The target was a plasmid stabilization protein from Chromatiaceae.

Target sequence: MTGKPLVLRPLAQADIDAVFAYCRAEGGPSLARQLADQLEDALRTLATHPAIGSRRYADLLGIPGLRSWPIKKSPYLIFYVDDAGQIDIWRVLHGRRDISALLGEDDPGAGDPDGA

Starting minibinder sequence: MTEEEIRRNLRELRRFLERHHRETGVRPLSARARGDMLTIRFHDGSWIIDFFPSARVARKMREVVRRFIRETAGQ

Predicted complex (target, then binder):
């Protein structure tokens, strides 16, 4: 194995399915193909460099070990944990919409997104 | 990739599949190789994705998984 195996939990698979269904509806097959390529690139990076993902949301959400990594040219983040023999992919979530809901409290500063 | 590295990858993949089945009780459903990427689908809707040094190696690993599927399906 060139890197660690990636294990996508059923909920992460459901997230990916929903993301692609949305992309097909809004931007057609071309956008969906672009997203598929970017997702594959992100997964390849995580398999070989599992420590590259940000721990920002581990702190914000109180979930030790949680890391996140962006899917380029999209608003989506891959949430994962780097385990001893595998990389557990927990979720694929919209970084502005879905993360706010996961914090469990409303963000009063809506409208001021971080660039990046 | 050397023949020794390929054999190591085959053993590691088989050990991983046996452990995953033991720990979760879930059997693999199918395996597909696309370039150097191997995708293994499981009956619970989970996926395992692994990357190898070449497409040839990924196809060899796919065959290991397919044999594992047949063996654990009672064939």
């Amino acid at each position: 194995m060139t890197g660690k195996p990636l294990v996508l939990r059923p909920l992460a698979q459901a997230d990916i399915d929903a993301v692609f269904a949305y992309c097909r509806a809004e931007g057609g097959p071309s956008l969906a193909r672009q997203l598929a390529d970017q997702l594959e690139d992100a997964l390849r990076t995580l398999a070989t460099h599992p420590a590259i993902g940000s721990r920002r949301y581990a702190d914000l959400l109180g979930i030790p070990g949680l890391r996140s990594w962006p899917i380029k040219k999209s608003p989506y983040l891959i949430f994962y944990v780097d385990d001893a023999g595998q990389i557990d992919i927990w979720r694929v979530l919209h970084g502005r919409r879905d993360i706010s809901a996961l914090l469990g409290e409303d963000d009063p500063g809506a409208g001021d997104p971080d660039g990046a | 990739m050397t023949e020794e590295e390929i054999r190591r990858n085959l053993r590691e993949l088989r050990r991983f599949l046996e452990r995953h089945h033991r720990e979760t009780g879930v059997r693999p459903l199918s395996a597909r190789a696309r370039g150097d990427m191997l995708t293994i689908r499981f009956h619970d809707g989970s996926w395992i994705i692994d990357f190898f040094p070449s497409a040839r190696v990924a196809r060899k690993m796919r065959e290991v998984v397919r044999r594992f599927i047949r063996e654990t399906a009672g064939q």

All structures and binding changes described here were predicted by computation, and none was measured.

## Variant 1: His20 to Met

As far as binding the target went, methionine in place of His20 was predicted to be neutral. The histidine, in the binder's first helix, only grazed target Val7, and methionine found no lasting contact. Binder Phe16 also lost its packing against target Pro5. The starting sequence remained the working design.

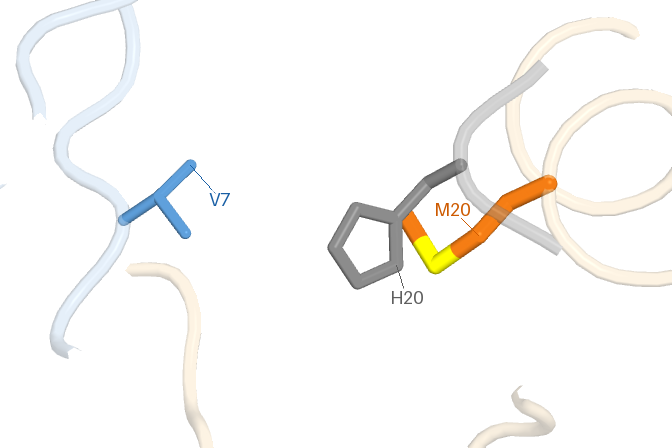
Methionine in place of His20 near target Val7, with the old side chain gray, the new one orange and target residues blue. In every panel, a dashed line is a polar contact in that particular model; the text goes by what most predictions agree on, which may be fewer bonds.

## Variant 2: Arg34 to Ser

The binder bearing serine in place of Arg34 was predicted to engage the target about as tightly as the working design. This first-strand position lost its salt bridge with target Glu40, which suggested that the bridge contributed little. Arginine stayed.

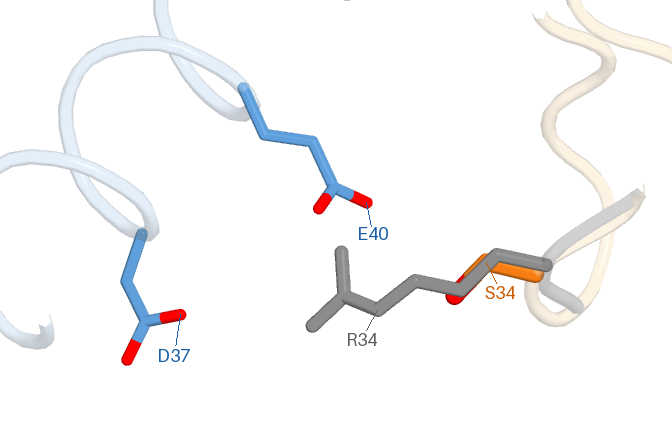
Serine in place of Arg34, with target Asp37 and Glu40.

## Variant 3: Asp44 to Phe

Carrying phenylalanine in place of Asp44, the binder was essentially unchanged in computed binding. Both residues merely brushed target Pro10 from a loop, so the ring apparently found little surface to cover. The mutation was set aside.

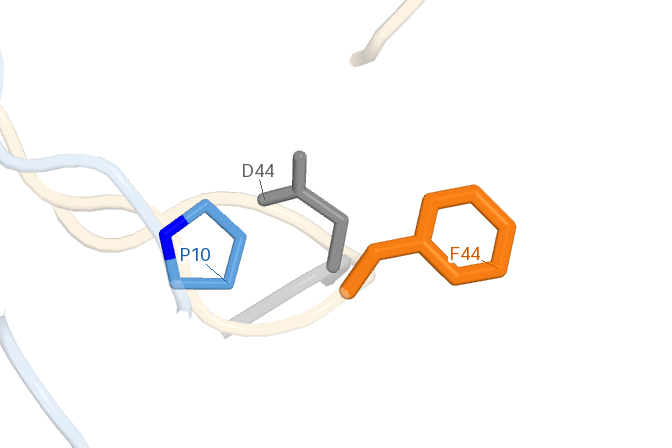
Phenylalanine in place of Asp44, with target Pro10.

## Variant 4: Arg34 to Lys

Lysine in place of Arg34 yielded a binder predicted to be roughly equivalent to the working design, and was not adopted. It preserved the positive charge and the salt bridge with target Glu40.

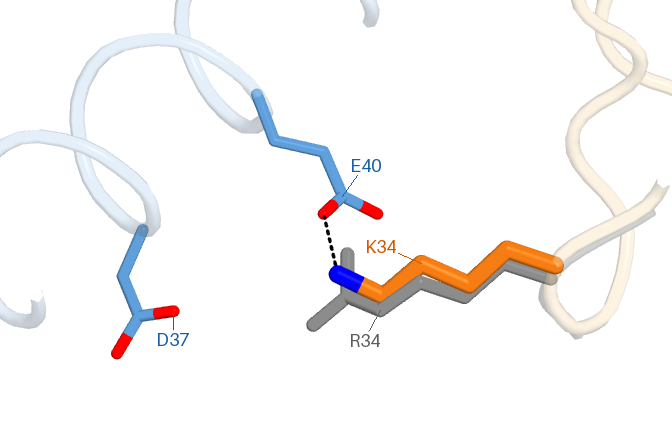
Lysine in place of Arg34, with target Asp37 and Glu40.

## Variant 5: Trp47 to Val

The modeled complex suggested that valine in place of Trp47 greatly tightened binding. From the third strand, tryptophan had packed against target Leu8 and Gln13 and hydrogen-bonded to the latter. Valine retained only the Gln13 packing and the position's backbone hydrogen bond with Leu8.

Lost contacts did not explain the gain, but valine branches at its beta carbon and favors extended backbones, so it may have steadied the strand that paired with the target. This variant became the working design.

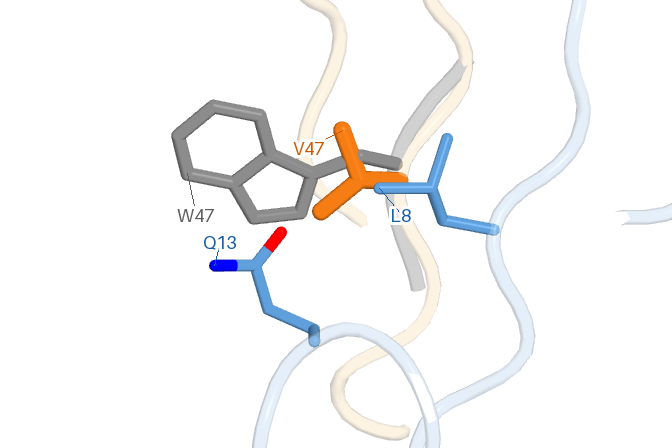
Valine in place of Trp47, with target Leu8 and Gln13.

## Variant 6: Ile49 to Val

For predicted binding, valine in place of Ile49 was neutral. This third-strand residue kept its backbone hydrogen bond and packing with target Leu6 while trading target Leu8 for Leu43, and binder Phe51 gained contact with Leu6. A smaller branched hydrocarbon seemed adequate, but isoleucine stayed.

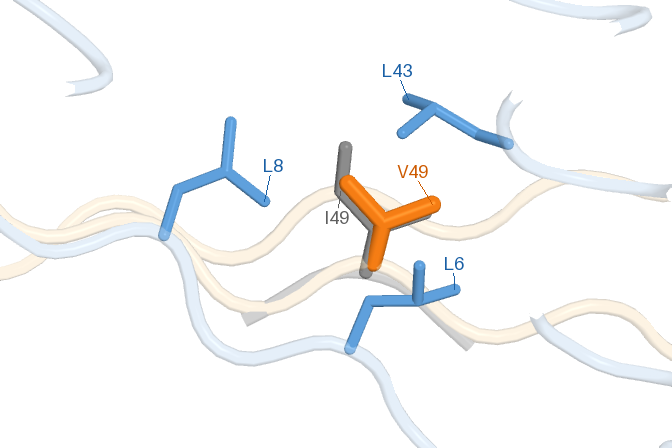
Valine in place of Ile49, with target Leu6, Leu8 and Leu43.

## Variant 7: Asp36 to Tyr

The binder bearing tyrosine in place of Asp36 was predicted to engage the target far less tightly than the working design. The loop aspartate had formed a salt bridge with target Arg44, despite lying near the like charge of target Glu40. The variant could not be placed reliably on the target, so either the lost charge or the added bulk might have been responsible. It was discarded.

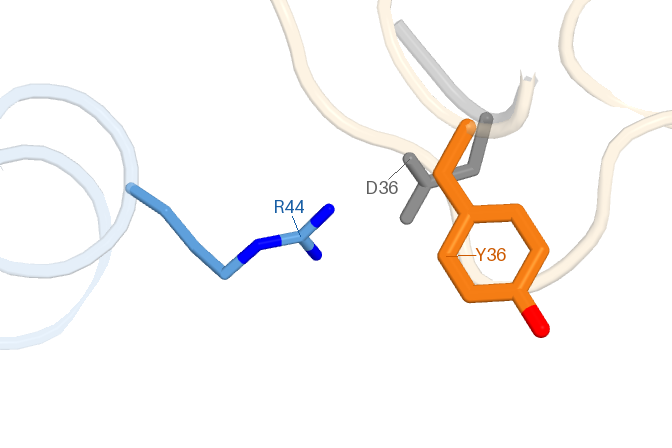
Tyrosine in place of Asp36, with target Arg44.

## Variant 8: Phe51 to Ile

Carrying isoleucine in place of Phe51, the binder was impaired in computed binding. At the end of the third strand, phenylalanine had rested against target Leu43, Arg44 and Ala47 while its backbone bonded to target Thr2. Isoleucine kept only the Arg44 contact, probably lacking the reach of the ring. Binder Asn9 also lost its bond to target Met1, and binder Phe16 its packing against target Pro5 and Gln86. Phe51 was retained.

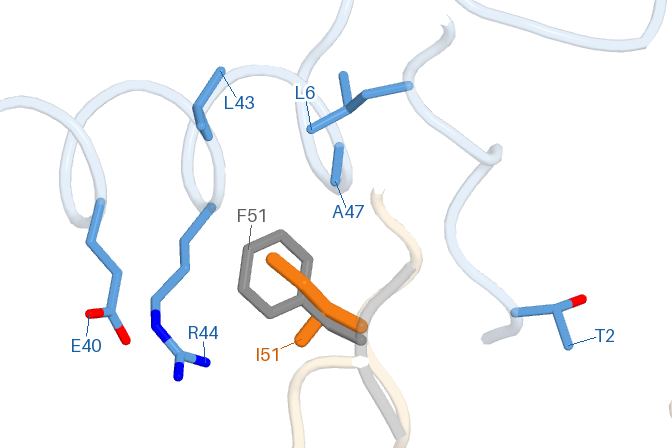
Isoleucine in place of Phe51, with target Thr2, Leu43, Arg44 and Ala47 among the residues drawn.

## Variant 9: Met37 to Ile

Isoleucine in place of Met37 yielded a binder modeled as comparable to the working design. Both nonpolar side chains lay against target Glu40 from the second strand, suggesting that exact shape mattered little there. Methionine stayed.

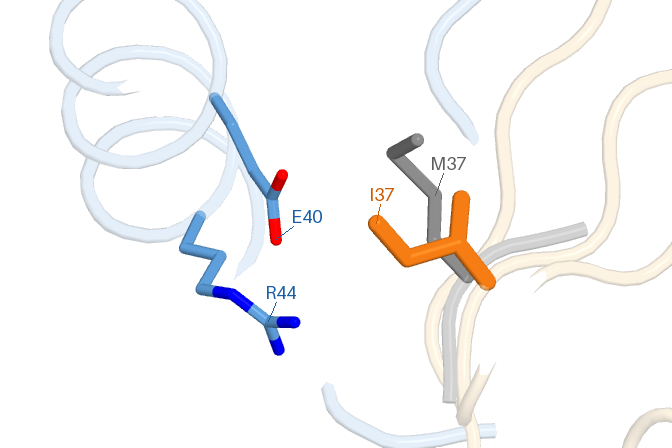
Isoleucine in place of Met37, with target Glu40 and Arg44.

## Variant 10: Phe51 to Ala

Modeling suggested that alanine in place of Phe51 greatly loosened binding. No dependable arrangement of the complex emerged, but a methyl group could hardly span target Leu43, Arg44 and Ala47 as the ring had. Together with the isoleucine result, this implied a need for a large side chain, and phenylalanine was kept.

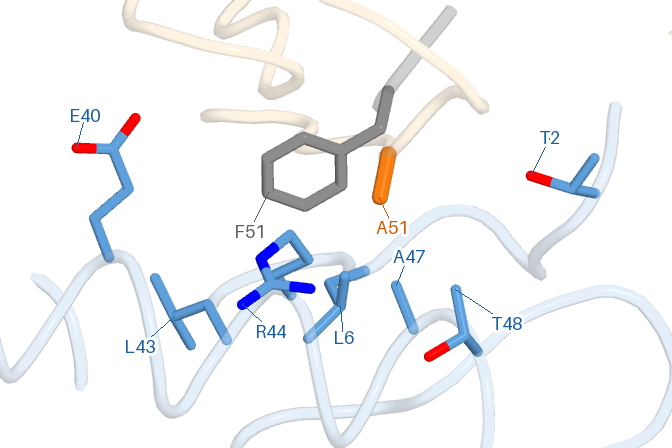
Alanine in place of Phe51, with target residues including Leu43, Arg44 and Ala47.

## Variant 11: Ile49 to Gln

As far as predicted binding went, glutamine in place of Ile49 was detrimental. The backbone bond and packing with target Leu6 survived, but contact with target Leu8 disappeared. Unlike valine, glutamine gained nothing in exchange, and its polar amide probably suited these leucines poorly. It was not carried forward.

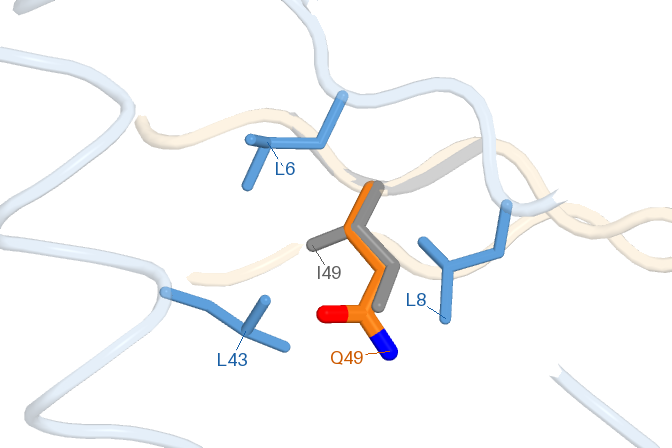
Glutamine in place of Ile49, with target Leu6, Leu8 and Leu43.

## Variant 12: Gly45 to Ile

The binder bearing isoleucine in place of Gly45 was expected to hold the target far less tightly than the working design. Glycine, at the start of the third strand, had only skimmed target Pro10 and Gln13, and the variant's placement was uncertain. Isoleucine may have crowded the target or resisted a backbone shape available to glycine. The mutation was dropped.

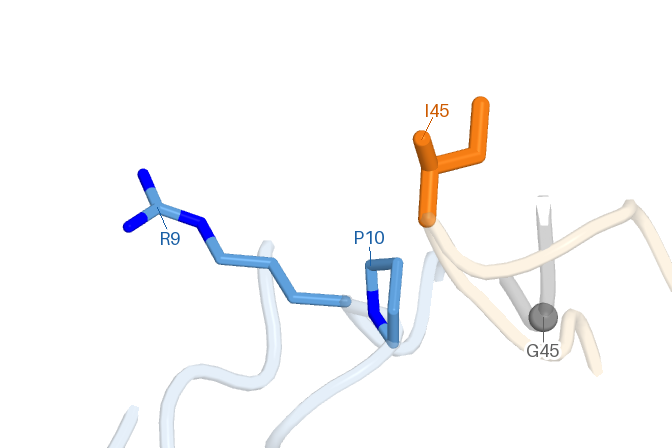
Isoleucine in place of Gly45, laid onto the working design's pose, with target Arg9 and Pro10.

## Variant 13: Val65 to Ala

Carrying alanine in place of Val65, the binder was much improved in computed binding. Neither residue made steady contact with the target from the second helix, so the interface offered no explanation. Alanine favors helices more than valine does and may have helped the fold settle. It joined Val47 in the working design.

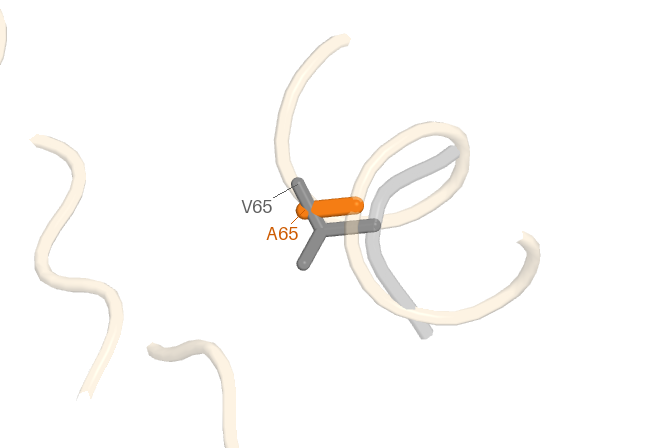
Alanine in place of Val65, with no target residue close enough to draw.

## Variant 14: Arg34 to Gly

Glycine in place of Arg34 yielded predicted binding similar to that of the working design. As with serine, the salt bridge to target Glu40 vanished without evident cost, again suggesting that it was dispensable. Arginine remained.

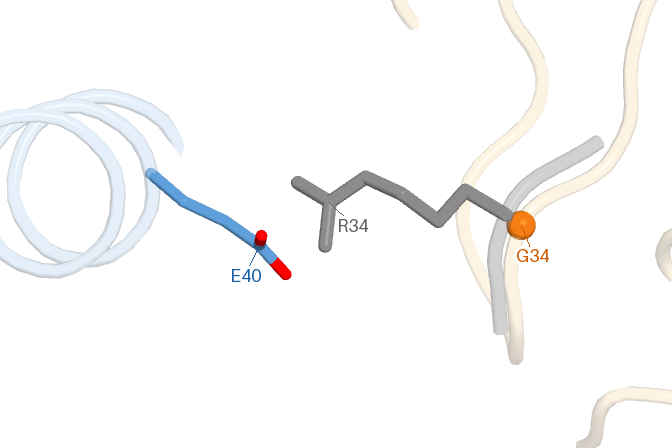
Glycine in place of Arg34, with target Glu40.

## Variant 15: Phe16 to Tyr

The modeled complex suggested that tyrosine in place of Phe16 loosened binding. This first-helix ring still lay against target Pro5, but a hydrogen bond replaced its packing with target Gln86. The bond may not have repaid the lost packing and the cost of drawing a hydroxyl out of water. Phenylalanine stayed.

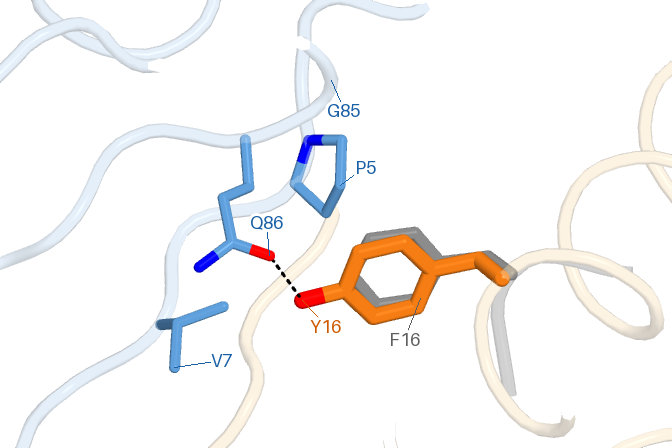
Tyrosine in place of Phe16, with target Pro5, Val7, Gly85 and Gln86.

## Variant 16: Asp50 to Val

For binding the target, valine in place of Asp50 was predicted to be highly beneficial. Aspartate had packed against target Pro5 from the third strand, whereas valine covered both Pro5 and Met1. Binder Glu12 gained a hydrogen bond to the backbone of target Met1, while binder Phe51 gained contact with target Leu6 and gave up a hydrogen bond to target Thr2, though their backbones stayed paired.

A nonpolar, strand-favoring residue probably suited these hydrophobic neighbors better than a charge did. Val50 entered the working design.

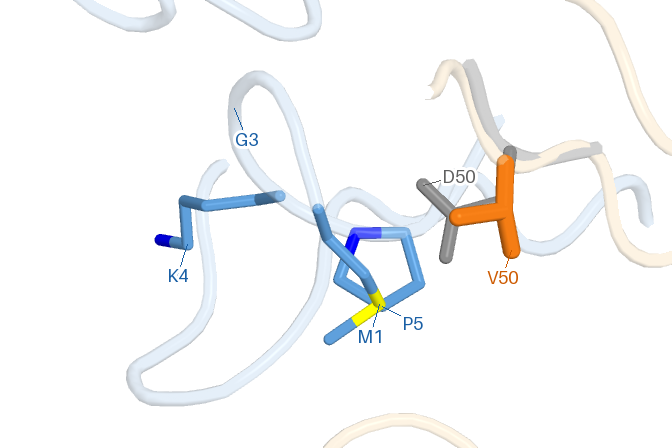
Valine in place of Asp50, with target Met1, Gly3, Lys4 and Pro5.

## Variant 17: Met37 to Arg

The binder bearing arginine in place of Met37 was computed to engage the target about as tightly as the working design. Packing against target Glu40 became a salt bridge, while binder Phe51 lost contact with target Leu6. The exchange brought no apparent advantage and was not adopted.

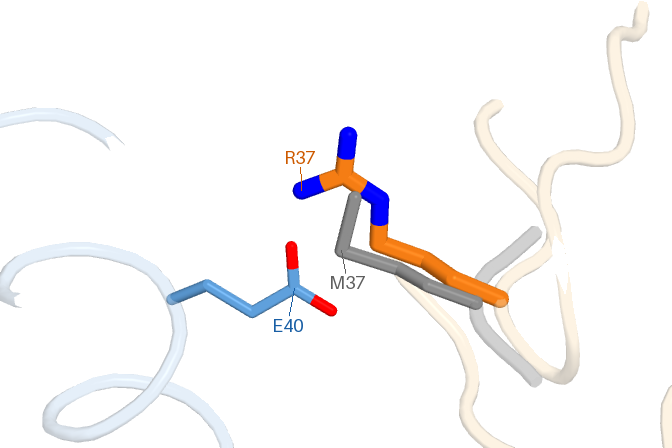
Arginine in place of Met37, with target Glu40.

## Variant 18: Asn9 to Glu

Carrying glutamate in place of Asn9, the binder was essentially unchanged in predicted binding. Either residue hydrogen-bonded from the first helix to the backbone of target Met1. Binder Leu13 gained packing against Met1 as binder Glu12 lost its bond there, changes that may have offset each other. Asparagine stayed.

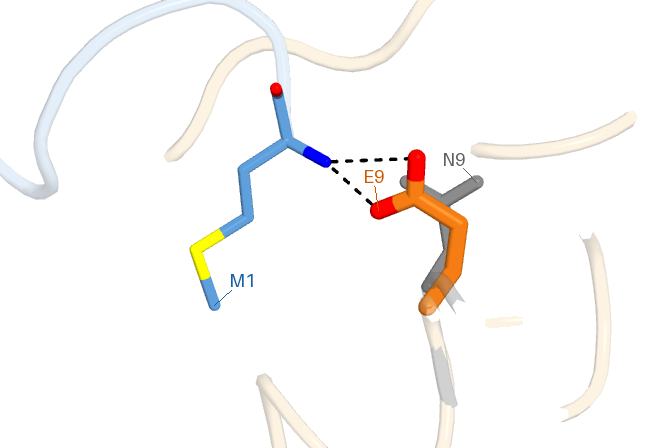
Glutamate in place of Asn9, with target Met1.

## Variant 19: Asn9 to Phe

Phenylalanine in place of Asn9 yielded a binder modeled as about equal to the working design. Packing against target Met1 replaced the hydrogen bond to its backbone, suggesting that this position tolerated either chemistry. The mutation was not kept.

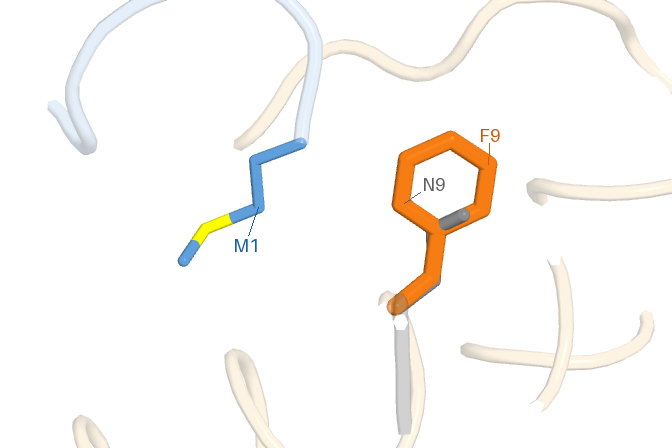
Phenylalanine in place of Asn9, with target Met1.

## What the predictions favored

The best design carried Val47, Val50 and Ala65. Its interface was modeled with confidence, and it was predicted to bind far better than the starting sequence.

Final sequence: MTEEEIRRNLRELRRFLERHHRETGVRPLSARARGDMLTIRFHDGSVIIVFFPSARVARKMREVARRFIRETAGQ

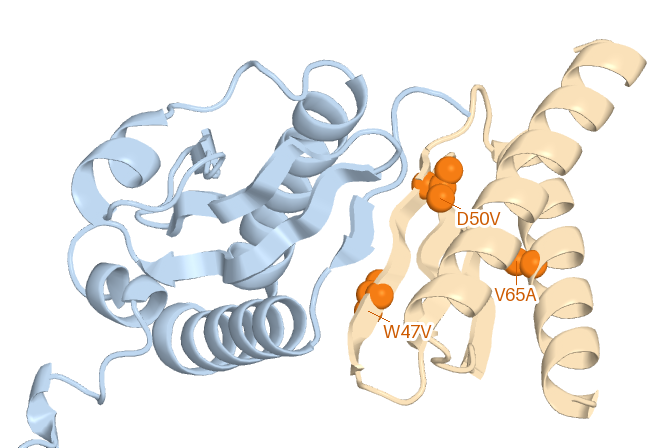
The final complex, with the target pale blue, the binder pale orange and side chains that differ from the start as orange spheres.

The predictions favored a binder strand whose backbone at positions 47, 49 and 51 paired with target Leu8, Leu6 and Thr2. Compact, branched, nonpolar side chains suited it: valine at 47 and 50, and isoleucine or valine at 49. Binder Phe51 supplied a broad ring against target Leu43, Arg44 and Ala47. Around that strand, the models preferred binder Phe16 against target Pro5 and Gln86, binder Asp36 opposite target Arg44, glycine at 45 and, away from the interface, alanine at 65.

Binder positions 9, 20, 34, 37 and 44 tolerated the mutations tried, and salt bridges to target Glu40 offered little computed benefit. The predictions argued against tryptophan at 47, aspartate at 50, polar glutamine at 49, smaller side chains at 51, bulky isoleucine at 45, and tyrosine at either 16 or 36.